# Designing a minibinder against ACR

The binder covers a patch of the archaeal protein ACR formed by a short helical stretch and several loops, where aromatic and other nonpolar side chains mix with a few polar and basic ones.

Target sequence: MDFEFSYNGKRLSLDVKRLGKFSRGIGLMFKSSPKILLFDFGREVNLSIHSYFVFFPFLAFWLDDKNRVLDWKIVRPFESGIRPHVHYRRLVEVPLTEENRKIELFFRRQGKV

Starting binder, 75 residues: DFKEKQKKAAEEYLKNPDDPEAYKIYREKSADVFYAFLREFKDFGEEEVEEMKKNFEEFQSMSPEELKKYLKNLN

A model of the two together, with the target as the first chain:
Amino acid sequence: MDFEFSYNGKRLSLDVKRLGKFSRGIGLMFKSSPKILLFDFGREVNLSIHSYFVFFPFLAFWLDDKNRVLDWKIVRPFESGIRPHVHYRRLVEVPLTEENRKIELFFRRQGKV
Amino acid sequence: DFKEKQKKAAEEYLKNPDDPEAYKIYREKSADVFYAFLREFKDFGEEEVEEMKKNFEEFQSMSPEELKKYLKNLN
Repeated sequence: MDFEFSYNGKRLSLDVKRLGKFSRGIGLMFKSSPKILLFDFGREVNLSIHSYFVFFPFLAFWLDDKNRVLDWKIVRPFESGIRPHVHYRRLVEVPLTEENRKIELFFRRQGKV
Repeated sequence: DFKEKQKKAAEEYLKNPDDPEAYKIYREKSADVFYAFLREFKDFGEEEVEEMKKNFEEFQSMSPEELKKYLKNLN
């Protein structure tokens, strides 16, 4: 399904699979054909995520209640304790595959250092 | 290190990917690593553990051909 969000005043759309009931990257564990995942928690949370048994790197970005990007990070396999410095309402996980290279490059161009 | 244990098991399987015994050995080693992880990391809730097991079962149900393709993409 199409999911719209904004980052630095730019509006973007991604085709995502919604998984609002599960936390912290479990939806990518052991996946062979990974999809872009949207986690909608329905409230402000401060949960960390992990990538145990996720065998590929992915882009994680965190959103507020208006779908504005609050923070993003590149997550490598078998990491834990990954979280933004702020509370958030939604999380998107983008596997770093060739199919998703365009969105990966968009985030990297935003110059987060 | 669970990452290194999984990587080693995959590399050994890929030496003989058409051998049914190698497939069986990989599945046993992969399960051993996953359940050792579950025993060591007890901070997950019951629902999180059930979802992890469900994903693992889907992974374990891959045919030898699907598994071969999957593991080659990790390397």

Structures and outcomes here are computed, not measured: each change in binding reflects how a structure prediction model rates that variant's interface. Each candidate is made from, and compared with, the best design so far, called the template. The first template is the starting binder, which the model cannot place on ACR with confidence.

## Candidate 1: F34H

Binder F34, in helix 2, has no contacts that can be assigned reliably. What happens with histidine, a smaller and more polar ring?

Result: The replacement is predicted to be damaging. The placement stays uncertain, so contacts offer no explanation, though the position may need a nonpolar ring.

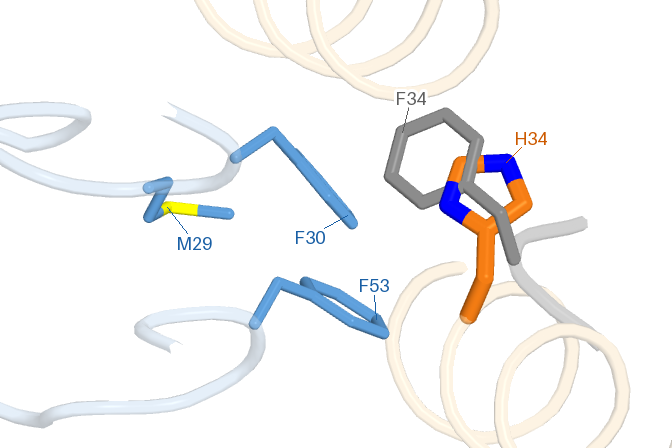
F34H near target M29, F30 and F53, with the old side chain gray, the new one orange and target residues blue. Each close-up shows one of several predicted models, with close polar atoms joined by dashes; some don't hold up in repeat predictions, and the text doesn't count them.

## Candidate 2: F34E

How does the binder fare when the same phenylalanine becomes a negatively charged glutamate?

Result: This candidate underperforms in silico, again without a dependable pose. Both polar replacements do worse than phenylalanine, which suggests that position 34 prefers hydrophobic character.

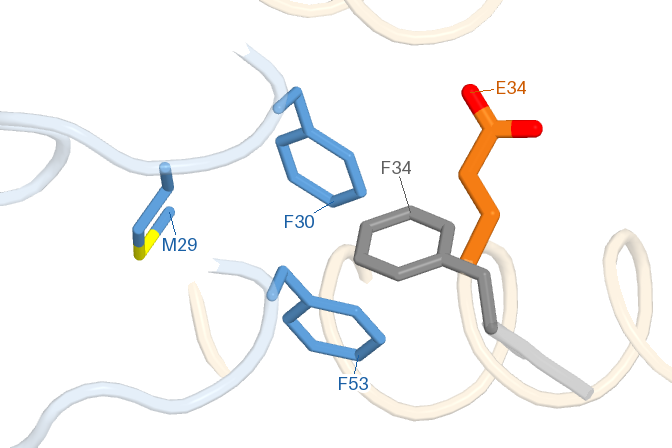
F34E with target M29, F30 and F53.

## Candidate 3: E51A

Binder E51 lies in helix 3, its partners unknown. What follows from trimming it to alanine?

Result: The change is predicted to be tolerated, and the template stays. A51 grazes target I26. The glutamate's charge appears dispensable at this stage.

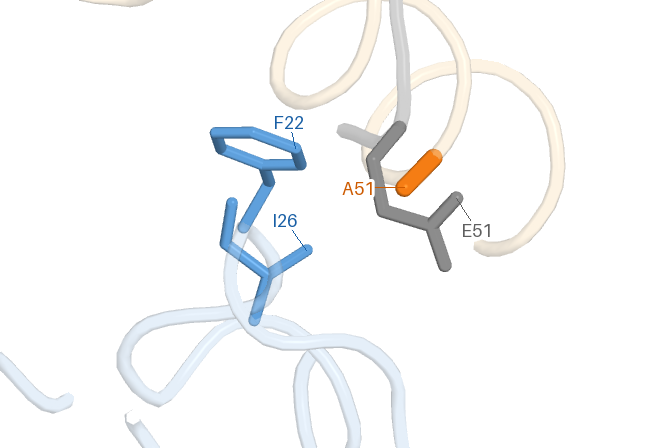
E51A beside target F22 and I26.

## Candidate 4: E58D

Binder E58, also in helix 3, has no established contacts. What is the effect of aspartate, which keeps the charge on a shorter side chain?

Result: Predicted binding is essentially unchanged. The pose remains unsettled, and side-chain length seems to matter little between these two acids.

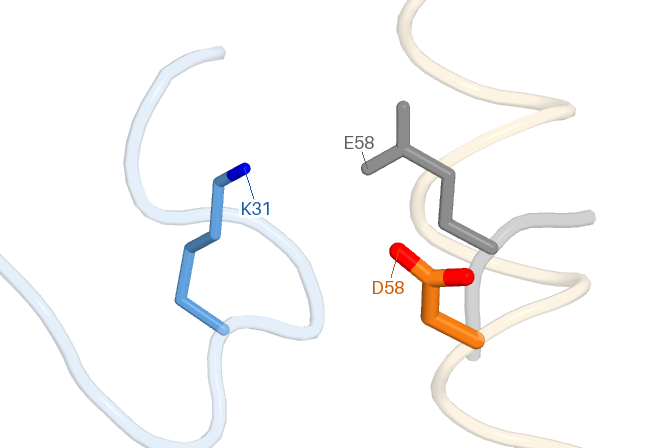
E58D near target K31.

## Candidate 5: E58L

What if that same glutamate becomes leucine, which is uncharged and hydrophobic?

Result: Leucine is computed to be unfavorable. No trustworthy contacts emerge, but since aspartate is tolerated, position 58 may prefer an acidic or at least polar residue.

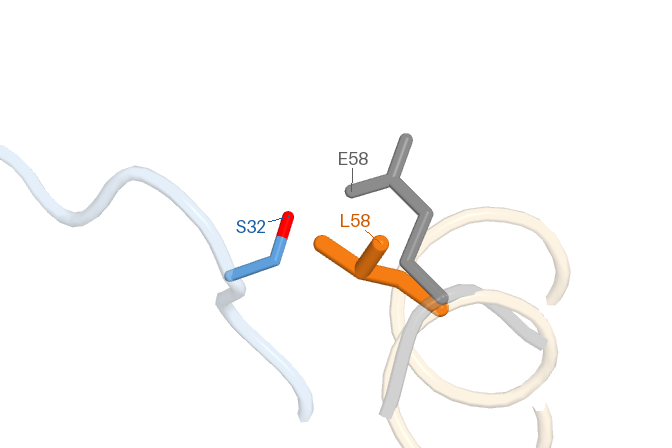
E58L near target S32, with the old binder laid onto the new pose.

## Candidate 6: N55M/F59A

Neither N55 nor F59, both in binder helix 3, has a known partner on this template. What comes of exchanging the amide for methionine and the ring for alanine?

Result: Together they are predicted to diminish binding. The binder still lacks a reliable placement, and the cost cannot be assigned to either replacement alone.

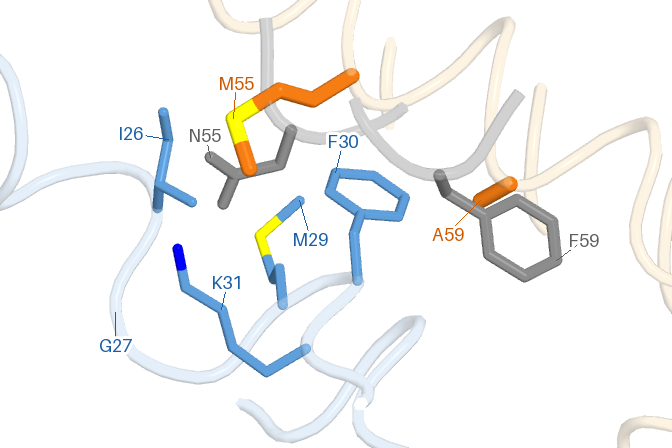
N55M/F59A with target I26, G27, M29, F30 and K31.

## Candidate 7: F37Q

Binder F37 sits about a turn beyond F34 in helix 2, its contacts equally uncertain. How does polar glutamine do here?

Result: It is expected to reduce affinity. There is no firm pose to interpret, but the outcome echoes position 34 and hints that this face of the helix needs to be nonpolar.

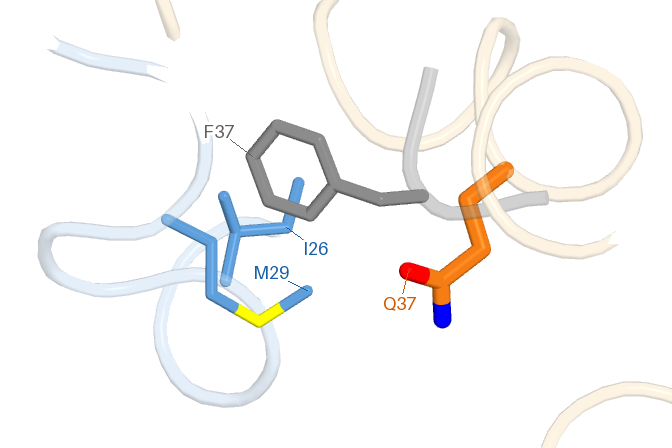
F37Q near target I26 and M29, with the old binder laid onto the new pose.

## Candidate 8: F34W

What happens when binder F34, still without assigned contacts, grows into tryptophan?

Result: The larger ring is predicted to be tolerated, and the template is kept. The pose is still doubtful. Across the replacements at 34, a large hydrophobic ring appears to matter more than its exact shape.

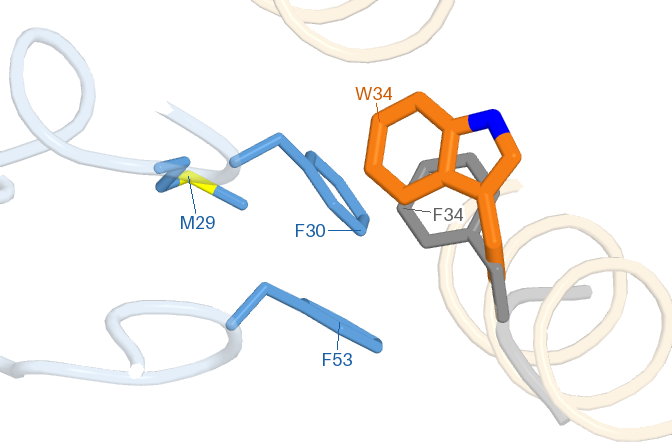
W34 replacing F34, with target M29, F30 and F53.

## Candidate 9: Y70F

Binder Y70, in helix 4, has no dependable contacts either. What does removing its hydroxyl do?

Result: Y70F is predicted to be advantageous and becomes the template. The binder now has a confident placement, with F70 against target K31, S32 and F55. Phenylalanine may settle there more easily because it has no hydroxyl to strip of water.

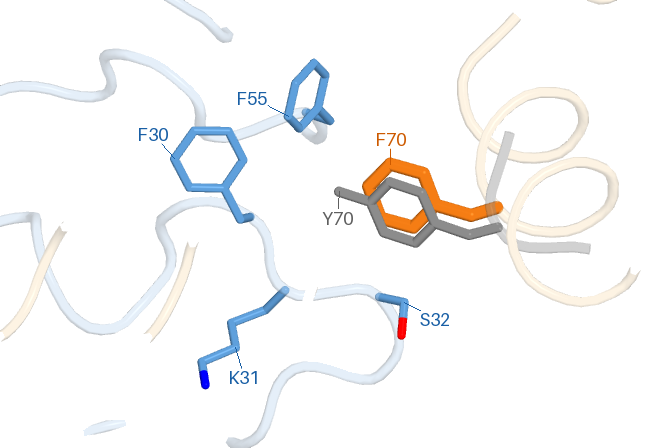
Y70F among target F30, K31, S32 and F55.

## Candidate 10: F2Y

Binder F2, at the start of helix 1, just brushes target F78. What does adding a hydroxyl to this ring do?

Result: The candidate performs about as well as the template in silico and is not kept. Y2 makes the same glancing contact, so the hydroxyl probably has little to gain or disturb.

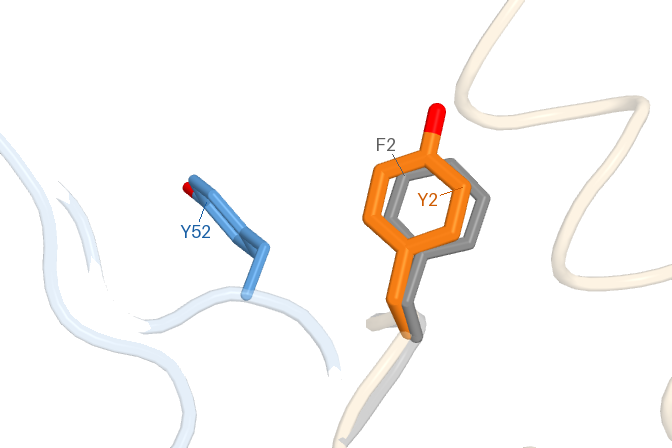
F2Y near target Y52.

## Candidate 11: E51L

Binder E51 now rests against target F22 and I26. How does leucine compare beside these nonpolar residues?

Result: The replacement is computed to be neutral. L51 keeps the contact with I26 but not with F22. As with alanine, removing the charge brings no evident benefit, and E51 stays.

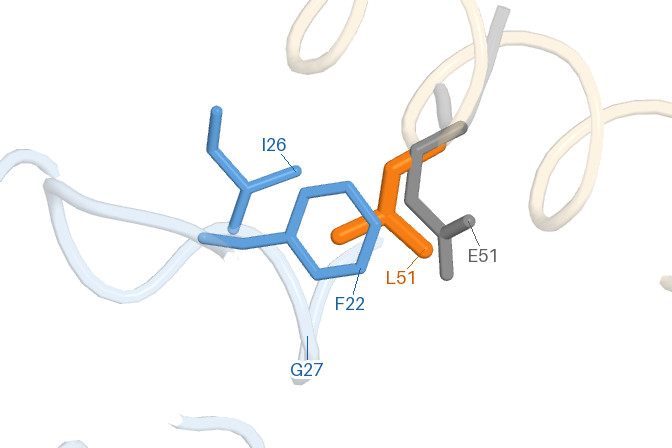
E51L with target F22, I26 and G27.

## Candidate 12: S30T

Binder S30, in helix 2, makes no consistent contact with ACR. What is the effect of threonine's extra methyl group?

Result: S30T is predicted to boost binding greatly and joins Y70F in the template. T30 itself only skims target F30. Elsewhere, binder F2, E48 and F59 gain packing on target F78, F22 and F55, respectively, while binder E51 leaves F22 and F70 leaves K31. The light touch at T30 hardly explains so large a gain; the methyl may instead adjust how the helices sit.

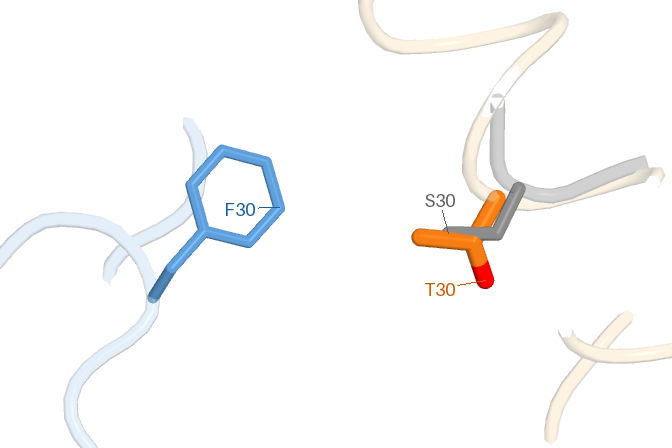
S30T beside target F30.

## Candidate 13: Q6Y

Binder Q6, in helix 1, lies against target F55 and F78. What happens with tyrosine between these rings?

Result: The candidate underperforms in silico. Y6 contacts the same residues and binder N55 gains a hydrogen bond to target K31, but binder F2 loses its packing on F78. In this template, the bulkier side chain may crowd its neighbor.

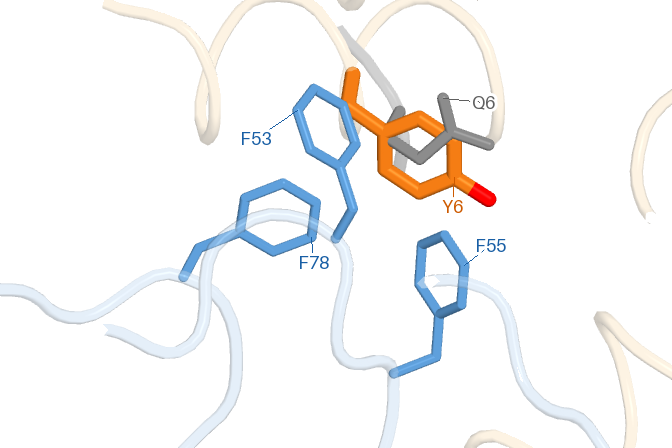
Q6Y with target F53, F55 and F78.

## Candidate 14: D43Y

Binder D43, in the loop between helices 2 and 3, has marginal contact with target R24. What follows when tyrosine replaces the acid?

Result: D43Y is predicted to be tolerated, without displacing the template. Y43 finds no lasting partner, suggesting that this position contributes little to the interface.

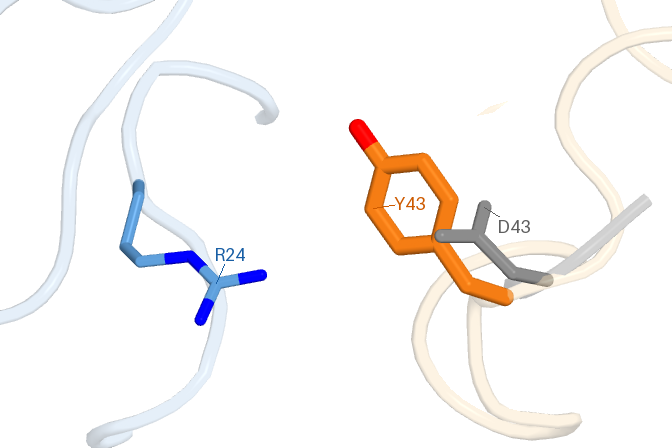
D43Y near target R24.

## Candidate 15: N55G

Binder N55 hydrogen-bonds to the backbone of target I26 and M29. How does the design fare with glycine, which has no side chain?

Result: Glycine is expected to reduce affinity. The hydrogen bonds give way to faint contacts with target M29, F30 and K31. Binder F37 gains packing on M29, and binder E48 trades its salt bridge with target R24 for hydrogen bonding to S23. The missing amide may contribute to the loss, as may glycine's tendency to loosen a helix.

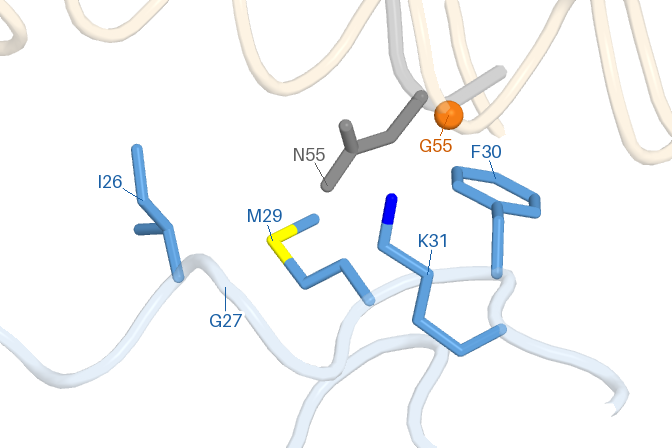
N55G with target I26, G27, M29, F30 and K31.

## Candidate 16: F2Y/Q6Y

Binder F2 packs against target F78, and Q6 against F55 and F78. What happens when both become tyrosine?

Result: The pair is computed to be unfavorable. Y2 only grazes target F53, and Y6 keeps F55, so neither holds F78. Q6Y alone also underperforms on this template, and F2Y evidently does not rescue it.

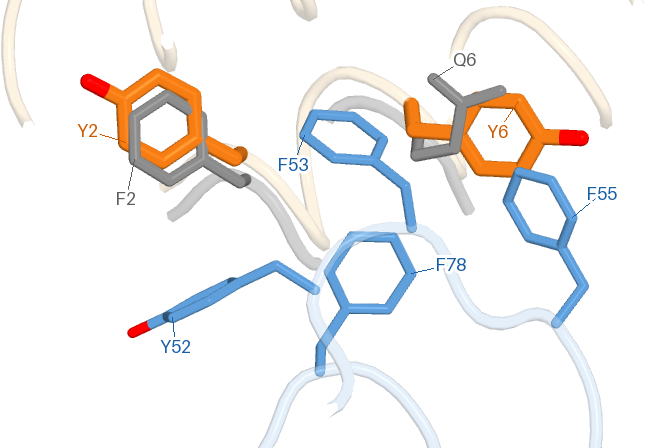
F2Y/Q6Y with target Y52, F53, F55 and F78.

## Candidate 17: V33W/E51Y

Binder V33, in helix 2, rests on target F53, and binder E51 on I26. What comes of placing large aromatics at both positions?

Result: The combination is predicted to be severely damaging. W33 reaches target Y52, F53 and F78, while Y51 meets F22, I26 and G27 and hydrogen-bonds to the G27 backbone. Binder F37, D43 and E48 also gain contacts, but binder F2, K3 and Q6 all lose their packing on F78. The added bulk may push helix 1 off that ring, although neither replacement is tested alone.

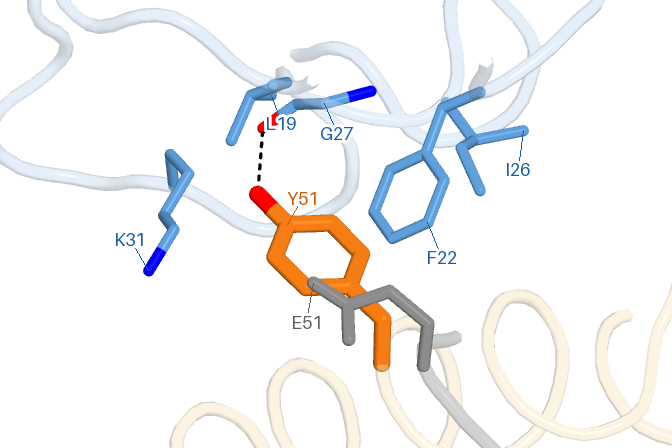
E51Y with target L19, F22, I26, G27 and K31.

## Candidate 18: F2Y

With S30T in the template, binder F2 packs on target F78 instead of merely brushing it. How does tyrosine alone do in this setting?

Result: Expected affinity is about the same, so F2 stays. Y2 preserves the packing, suggesting that either ring serves. The salt bridge between binder E48 and target R24 disappears at no apparent cost.

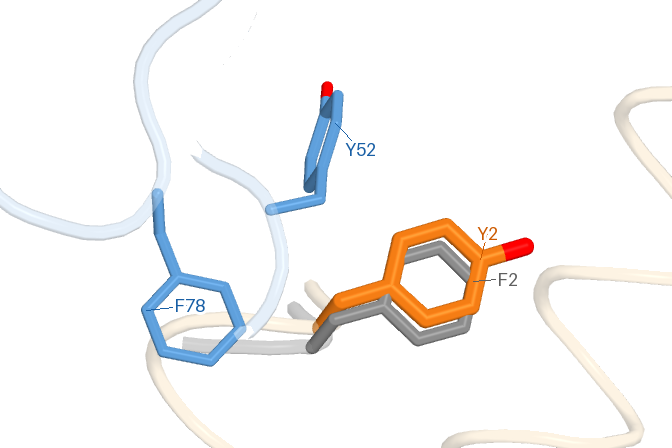
F2Y beside target Y52 and F78.

## Candidate 19: Q6Y/Y23K

Binder Q6 contacts target F55 and F78, whereas Y23, in binder helix 2, has no regular partner on ACR. What happens with tyrosine at 6 and lysine at 23?

Result: This candidate outperforms the template in silico by a wide margin, and both replacements are kept. Y6 now packs on target F53 and F55, while K23 makes no stable target contact. Binder F37 gains target M29, binder F44 meets G25, and binder E48 hydrogen-bonds to the G25 backbone. The E48 salt bridge to R24 and the N55 hydrogen bonds to I26 and M29 are lost, so they are not essential in this arrangement.

Since Q6Y alone underperforms, Y23K makes the difference when Y6 is present. It may act indirectly, letting the helices shift so that Y6 fits, but contacts do not establish this, and Y23K is never tested alone.

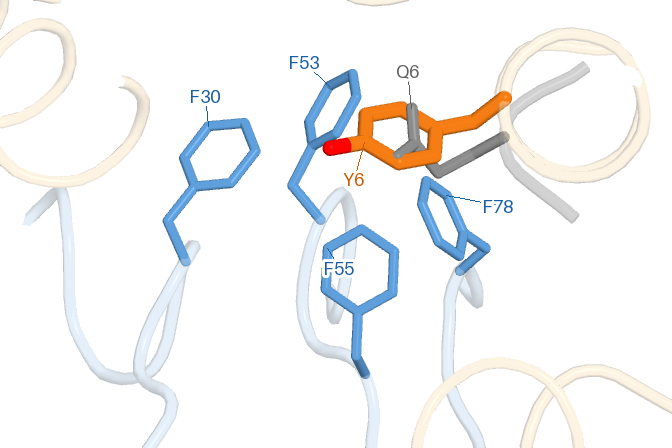
Q6Y with target F30, F53, F55 and F78.

## The design carrying Q6Y/Y23K/S30T/Y70F

Candidate 19 is the best design overall. It has a confidently modelled interface and is predicted to bind far better than the starting binder.

Final sequence: DFKEKYKKAAEEYLKNPDDPEAKKIYREKTADVFYAFLREFKDFGEEEVEEMKKNFEEFQSMSPEELKKFLKNLN

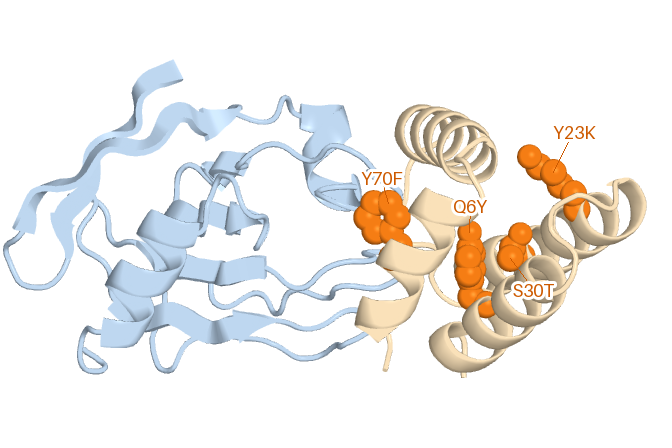
The whole final complex, with the target pale blue, the binder pale orange and side chains that differ from the start as orange spheres.

## What ACR wants from a binder

The predictions favor broad nonpolar cover of the target's aromatic loops. Binder V33, F34, F37 and F41 together cover target M29, F30, Y52 and F53, and binder F56 and F59 also pack on F30. Target F55 is surrounded by binder Y6, F59, F70 and L74, and target F78 by binder F2, K3 and L74. Around the target's helix, binder F44, E47, E48, E51 and M52 share F22, G25 and I26. Hydrogen bonds run to the target backbone, from binder E48 to G25 and from binder N73 to F55, while the backbones of binder N73 and N75 bond to target R76.

On the binder, the favored choices are a large hydrophobic ring at 34, phenylalanine at 37 and 70, either phenylalanine or tyrosine at 2, and threonine at 30. Tyrosine at 6 is favored only together with lysine at 23. Position 43 accepts tyrosine and 51 accepts alanine or leucine, without predicted gain.

The predictions argue against polar residues at 34 or 37, leucine at 58, glycine at 55, and the pairs N55M/F59A and V33W/E51Y, though the evidence at 34, 37, 58 and for N55M/F59A comes from uncertain poses. They also disfavor added bulk that comes at the expense of helix 1's packing on target F78, even when it brings new contacts elsewhere.